# Engineering a nanobody against 1,4-dihydroxy-2-naphthoyl-CoA hydrolase

The target is 1,4-dihydroxy-2-naphthoyl-CoA hydrolase from *Trichodesmium erythraeum*.

Target sequence: MSFYYRRIVHFQDTDAAGVVYFVNVLAICHEAYEASLAAFDINLKVFFSNQEIAIPIIHANVDFRRPMFCGDELTIELMPKTWGDDEFEISYQVFLKEVGKKWAARASTKHVCIHPQSKSRQKLSDEIRRWLLSFQTF

Starting nanobody, numbered sequentially rather than by an antibody scheme: EVQLVESGGGVVQPGGSLRLSCAASGFTFSFYPMSWVRQAPGKGPEWVSSIITKGKLKLYADSVKGRFTISRDNSKNTLYLQMNSLRPEDTALYYCARDRVYDANTGTYGGFDHSSQGTLVTVSS

This is the structural model for those sequences.
Amino acid sequence: MSFYYRRIVHFQDTDAAGVVYFVNVLAICHEAYEASLAAFDINLKVFFSNQEIAIPIIHANVDFRRPMFCGDELTIELMPKTWGDDEFEISYQVFLKEVGKKWAARASTKHVCIHPQSKSRQKLSDEIRRWLLSFQTF
Amino acid sequence: EVQLVESGGGVVQPGGSLRLSCAASGFTFSFYPMSWVRQAPGKGPEWVSSIITKGKLKLYADSVKGRFTISRDNSKNTLYLQMNSLRPEDTALYYCARDRVYDANTGTYGGFDHSSQGTLVTVSS
């Protein structure tokens, strides 16, 4: 089951041609990720400042189909999946207005769990595993 | 525009039954999991029940499990809540929402708009 994040394209998302700048698609997708964590009652300030667990992104990609302009309403469909005990991937589809047949952009990000000091891989926290499981119960 | 219109509320005695309906328009209903949420006087919103897009999986709050049944008819764009064995503590404004949707423009879950009124259920002797 997906999570859906709705937002309007802001002026600052766009480049000189009035189209969403390609880097900002990933930033918008990250807003959806943050919103999904907050919706699951994860405290973002604590989560992103945790000194024992870090979950960096090690890979990202974006595909573009249609330009998105300032004032456009977007729906971002977010679907995470696990790759094992210490990593997960998030798939994003970006739609103009409502979810439909054709995405305007899509992205994916690969997340790995590490101990910040040793940089060693470690298991995802119970909190994140429960968040991941909330997408699989449907 | 997205619209969700609730109906079927009313006044019933404890132990009574009601069936709530939610008519959806302005979006592809079959693409979204749906929820019932209630708000008792002076309380915050409380999740009641959810149903997946095809209707096979249904979830309930512990307070209503065994008494309430959620269902949907995707051909009619309609969500239902059958409420049996009603108790005074079930008294609330009931509204439906798209599950797992956050609108950053309004800061709301489920895409509530200002026109949504919900349907009032009052359980009293």

Every structure and binding effect described here is predicted by computation rather than measured.

## Design 1: I52G and N105G

Combining I52G in the binder's second complementarity-determining region (CDR2) with N105G in CDR3 is predicted to be beneficial. I52 has no stable contact, whereas G52 grazes target A39 and D41. Binder P33 now packs against A39, and binder T53 gains hydrogen bonds to target F40 and D41. Meanwhile, N105's packing against target R7 and I8 and its hydrogen bond to the I8 backbone give way to a glancing contact with target R6.

Removing the isoleucine may let CDR2 approach the target, but neither replacement can be credited alone. Both enter the baseline, the best design so far.

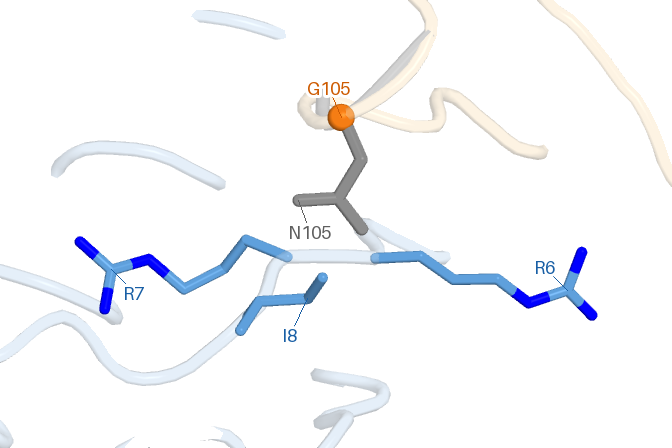
N105G near target R6, R7 and I8, with the old side chain in gray, the new in orange and target residues in blue. Only one of the repeated predictions is pictured each time, with dashes for its possible hydrogen bonds; the text goes by what most predictions agree on, which may be fewer bonds.

## Design 2: P33V

With P33V in CDR1, predicted affinity increases greatly. Valine, like proline, rests against A39 in a target helix. Elsewhere, binder R100 gains packing with target F40, while binder T53 loses its hydrogen bond to the F40 backbone. Valine may fit the small hydrophobic patch better or relax the loop, though the contacts do not explain so large a gain. V33 joins the baseline.

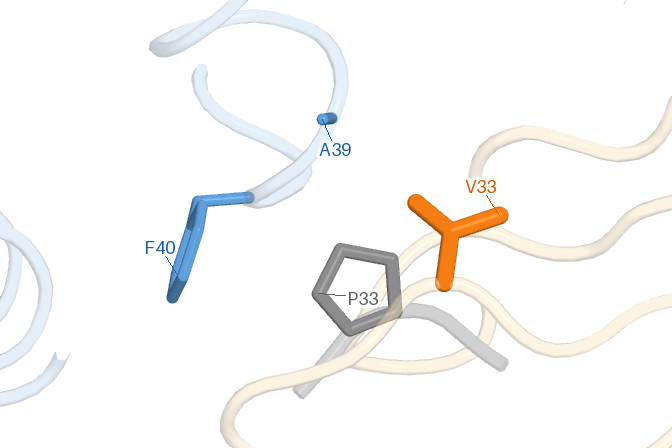
P33V beside target A39 and F40.

## Design 3: Y109H

The CDR3 replacement Y109H is predicted to be strongly deleterious. Tyrosine lies against target A39, but with histidine the complex cannot be modelled reliably. A smaller, more polar ring plausibly covers the alanine's methyl group less well, although there is no dependable structure to confirm this. The baseline keeps Y109.

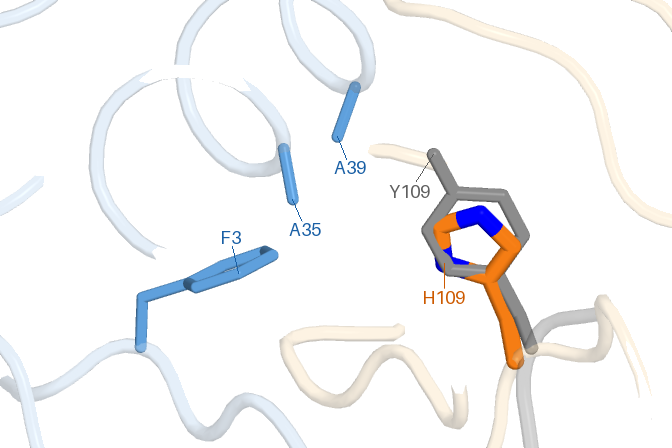
Y109H with target F3, A35 and A39.

## Design 4: R100M

R100M, also in CDR3, is predicted to impair binding severely. The arginine packs against target M1 and F40, hydrogen-bonds to target S134 and the S2 backbone, and pairs its own backbone with that of target Y4. The methionine variant has no trustworthy placement. Methionine is long and flexible but lacks arginine's hydrogen-bond donors, suggesting that the polar tip matters. R100 stays.

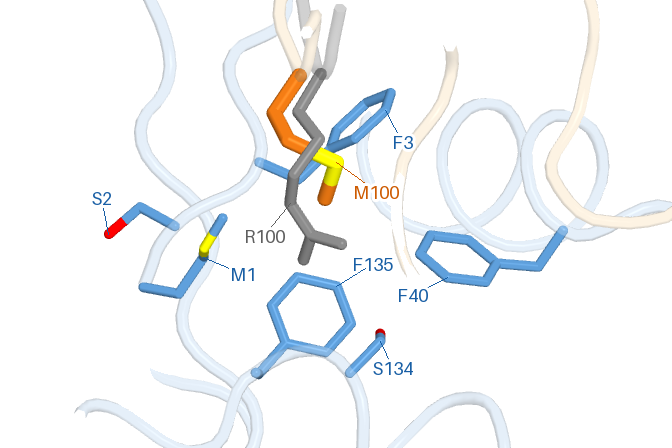
R100M among target M1, S2, F3, F40, S134 and F135.

## Design 5: K56N

In CDR2, K56N is computed to be unfavorable. Both residues pack against target D41 and hydrogen-bond to it through their backbone. However, binder T53 loses its backbone bond to D41, while binder Y109 gains contact with target F3. Lysine's positive charge may suit the aspartate, or asparagine may subtly reshape the loop; the contacts at position 56 do not settle the matter. The baseline is unchanged.

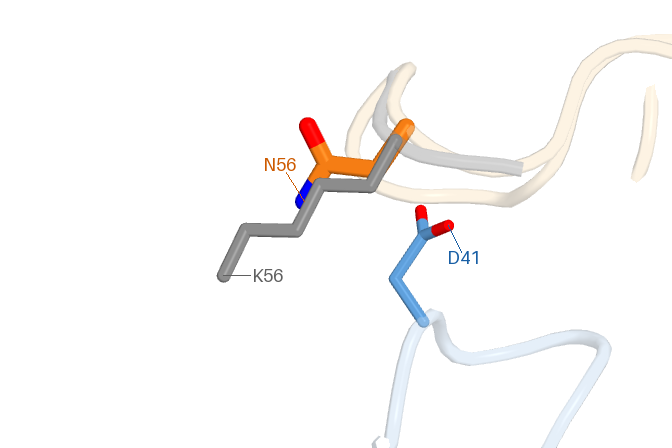
K56N next to target D41.

## Design 6: T53N

Predicted affinity decreases with the CDR2 replacement T53N. Asparagine preserves threonine's backbone hydrogen bonds with target A39 and D41 and its packing against F40, and adds a bond to the D41 backbone. Other gains include a salt bridge between binder D103 and target R6, but binder R100 loses its F40 packing and S134 hydrogen bond. Disturbing that arginine may outweigh the additions, so new contacts alone are a poor guide. T53 is retained.

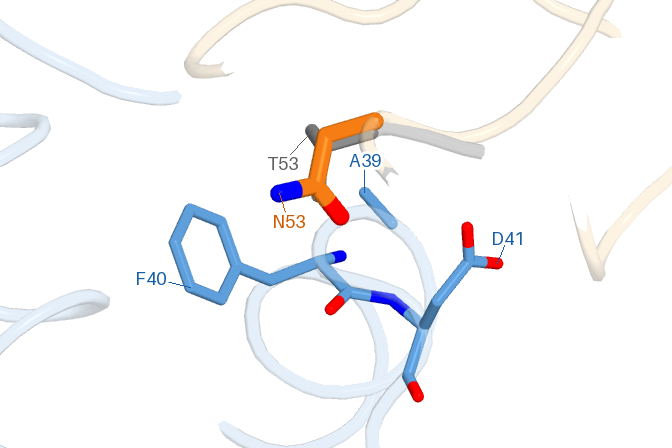
T53N alongside target A39, F40 and D41.

## Design 7: T53V and G105N

Together, T53V and the reversion G105N are predicted to be neutral. Valine has threonine's branched shape and keeps its contacts with target A39, F40 and D41. N105 recovers its interactions with target R7 and I8, while binder A104 loses R7 and binder R100 loses F40. Shape may matter more than the hydroxyl at position 53 in this baseline, but the replacements could also offset each other. Neither is carried forward.

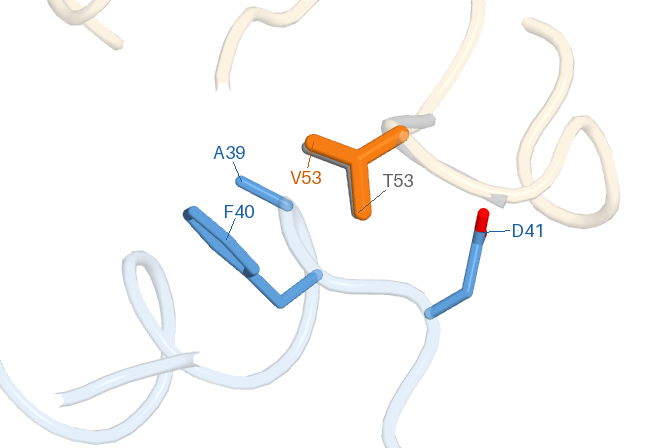
T53V with target A39, F40 and D41.

## Design 8: F31Q

F31Q in CDR1 is computed to be highly unfavorable. Phenylalanine packs against L133, S134 and F138 near the target's C terminus, whereas glutamine only brushes target Y4 and V99. The whole nanobody shifts: its V2 and F27 meet target E98, its V33 leaves target A39, and its T53 loses the backbone pairing with A39. The aromatic ring appears to be a hydrophobic anchor that a polar amide cannot replace. The baseline keeps F31.

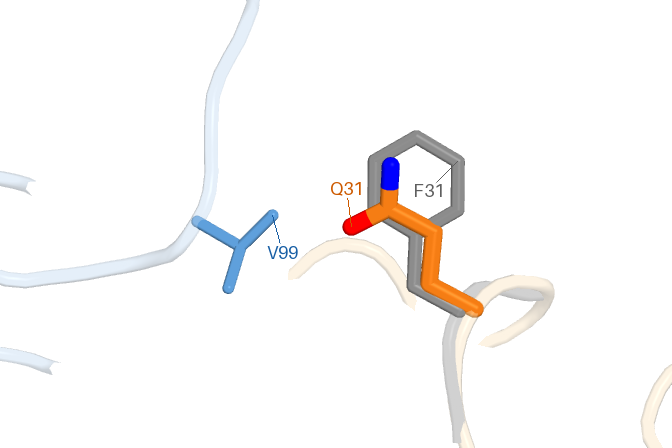
F31Q near target V99, with the old binder superimposed on the new pose.

## Design 9: R100I

With R100I in CDR3, predicted affinity decreases sharply. No reliable binding geometry emerges to replace the arginine's network with target M1, S2, Y4, F40 and S134. Branched isoleucine thus fares like flexible methionine, supporting the inference that hydrophobic bulk is insufficient here. R100 remains.

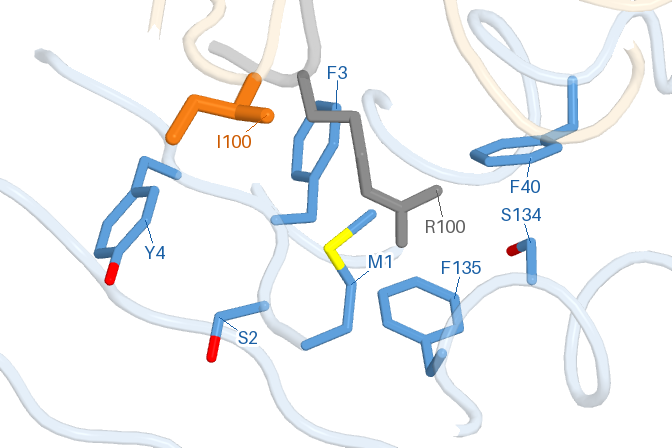
R100I amid target M1, S2, Y4, F40 and S134.

## Design 10: K54L

The CDR2 replacement K54L is predicted to improve binding. Lysine forms a salt bridge with target E127 but also lies near the positively charged target R130. Leucine gives up the salt bridge, packs against R130, and preserves both the packing and the backbone hydrogen bond with target D41. Exchanging charge repulsion for nonpolar contact probably more than repays the lost ion pair. L54 enters the baseline.

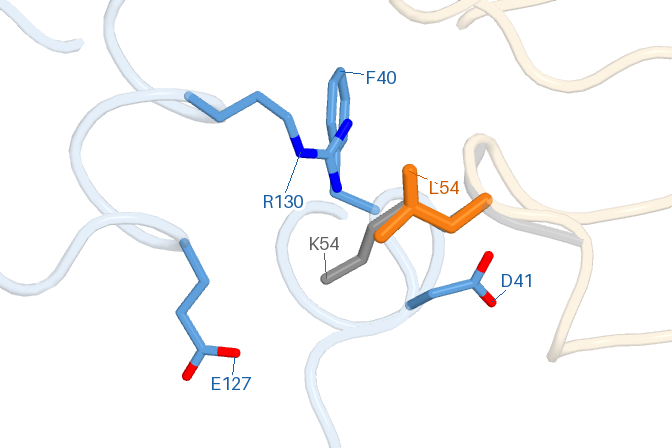
K54L with target F40, D41, E127 and R130.

## Design 11: G52T

G52T in CDR2 is predicted to be slightly beneficial. Where glycine only skims target A39 and D41, threonine packs against the former and hydrogen-bonds to the latter. Binder T53 gains a bond to the A39 backbone, although binder T53 and L57 lose their backbone bonds to D41, which may limit the benefit. Threonine seems small and polar enough to use a site that the original isoleucine does not engage. The baseline adopts T52.

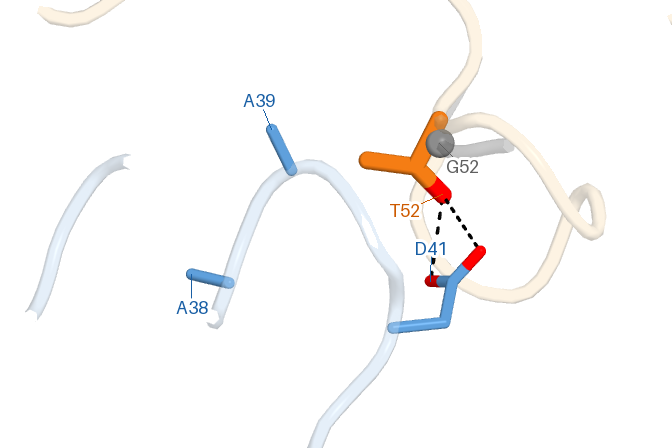
G52T beside target A38, A39 and D41.

## Design 12: K56H

K56H in CDR2 leaves predicted affinity essentially unchanged. Histidine maintains lysine's packing and backbone hydrogen bond with target D41, and binder F27 and Y32 gain contact with target F138. Because histidine is mostly uncharged at neutral pH, charge loss alone is an unlikely explanation for the K56N result, though the baselines differ. K56 is kept.

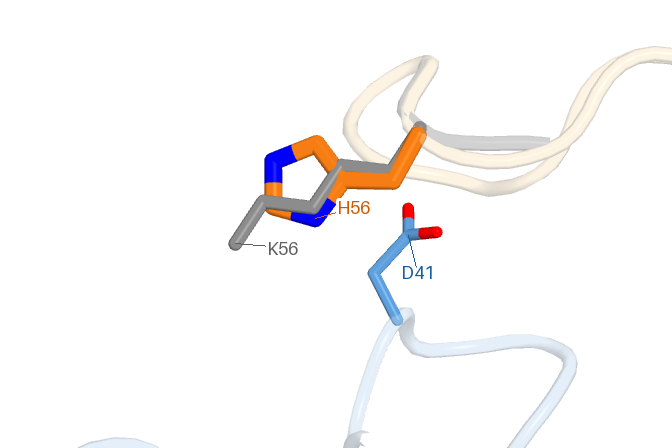
K56H next to target D41.

## Design 13: T53G

T53G in CDR2 is predicted to impair binding greatly. In this baseline, threonine hydrogen-bonds with target R130 and the A39 backbone and packs against target F40. Glycine offers only a backbone bond to target D41. Despite new contacts at binder R100, the losses spread: binder S30 and L54 lose contacts with R130, and binder V33 leaves A39. The branched side chain probably both fills space and steadies the loop. T53 stays.

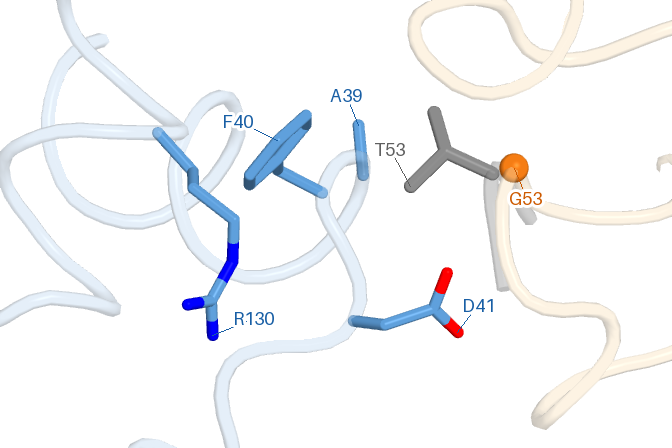
T53G with target A39, F40, D41 and R130.

## Design 14: T53S and R100I

Pairing T53S with R100I is computed to be strongly unfavorable. Serine retains the backbone pairing with target A39 and the packing against F40, gains bonds to target F40 and D41, and loses the side-chain bonds to A39 and target R130. Isoleucine keeps the backbone pairing with target Y4 and packs against it, but loses arginine's contacts with target M1, S2, F40 and S134. R100I is strongly deleterious alone in design 9, making it the likely cause; the effect of serine remains unresolved. Neither replacement is kept.

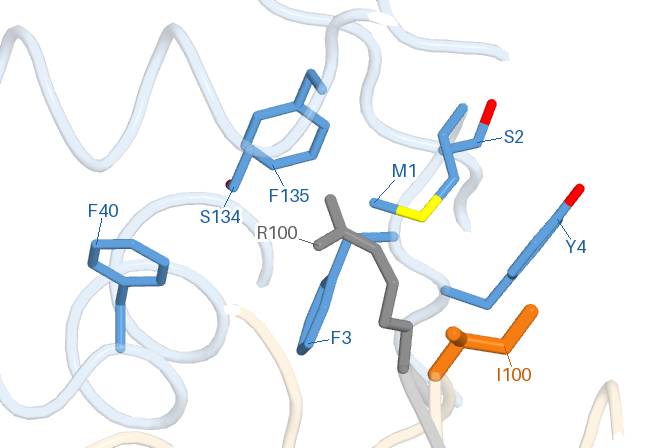
R100I among target M1, S2, Y4, F40 and S134.

## What the target favors

The best design is design 11, which carries P33V, I52T, K54L and N105G relative to the start. Its predicted binding is far better than the starting nanobody's, and its interface is modelled with confidence.

Final sequence: EVQLVESGGGVVQPGGSLRLSCAASGFTFSFYVMSWVRQAPGKGPEWVSSITTLGKLKLYADSVKGRFTISRDNSKNTLYLQMNSLRPEDTALYYCARDRVYDAGTGTYGGFDHSSQGTLVTVSS

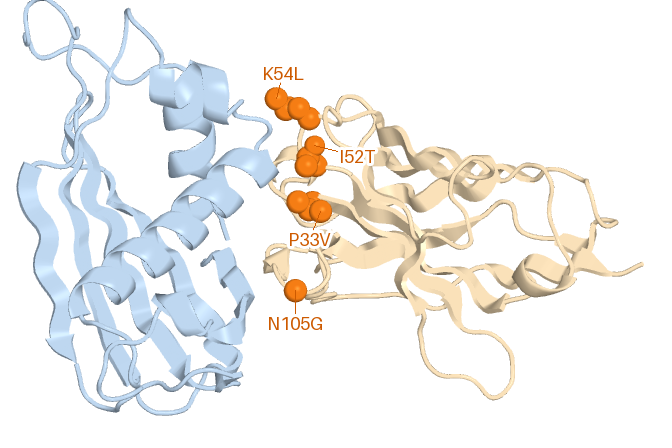
The final complex, with the target in pale blue, the binder in pale orange and side chains that differ from the start as orange spheres.

The predictions favor a CDR3 that pairs with the target's N-terminal strand, using the backbones of binder R100, Y102 and A104 to bond with target Y4 and R6. Arginine is preferred at position 100, where it combines packing with hydrogen bonds to target S2 and S134. Along the target's helices, the favored binder side chains are aromatic F31 against L133 and S134, and V33 and Y109 against A39.

In CDR2, the predictions favor a small polar residue at 52, a compact branched one such as threonine at 53, and nonpolar leucine at 54 beside target R130. The backbone of binder residues 54 to 56 holds target D41, with lysine or histidine acceptable at 56.

They disfavor methionine or isoleucine at 100, glutamine at 31, histidine at 109, glycine or asparagine at 53, asparagine at 56, and a positive charge at 54 facing target R130.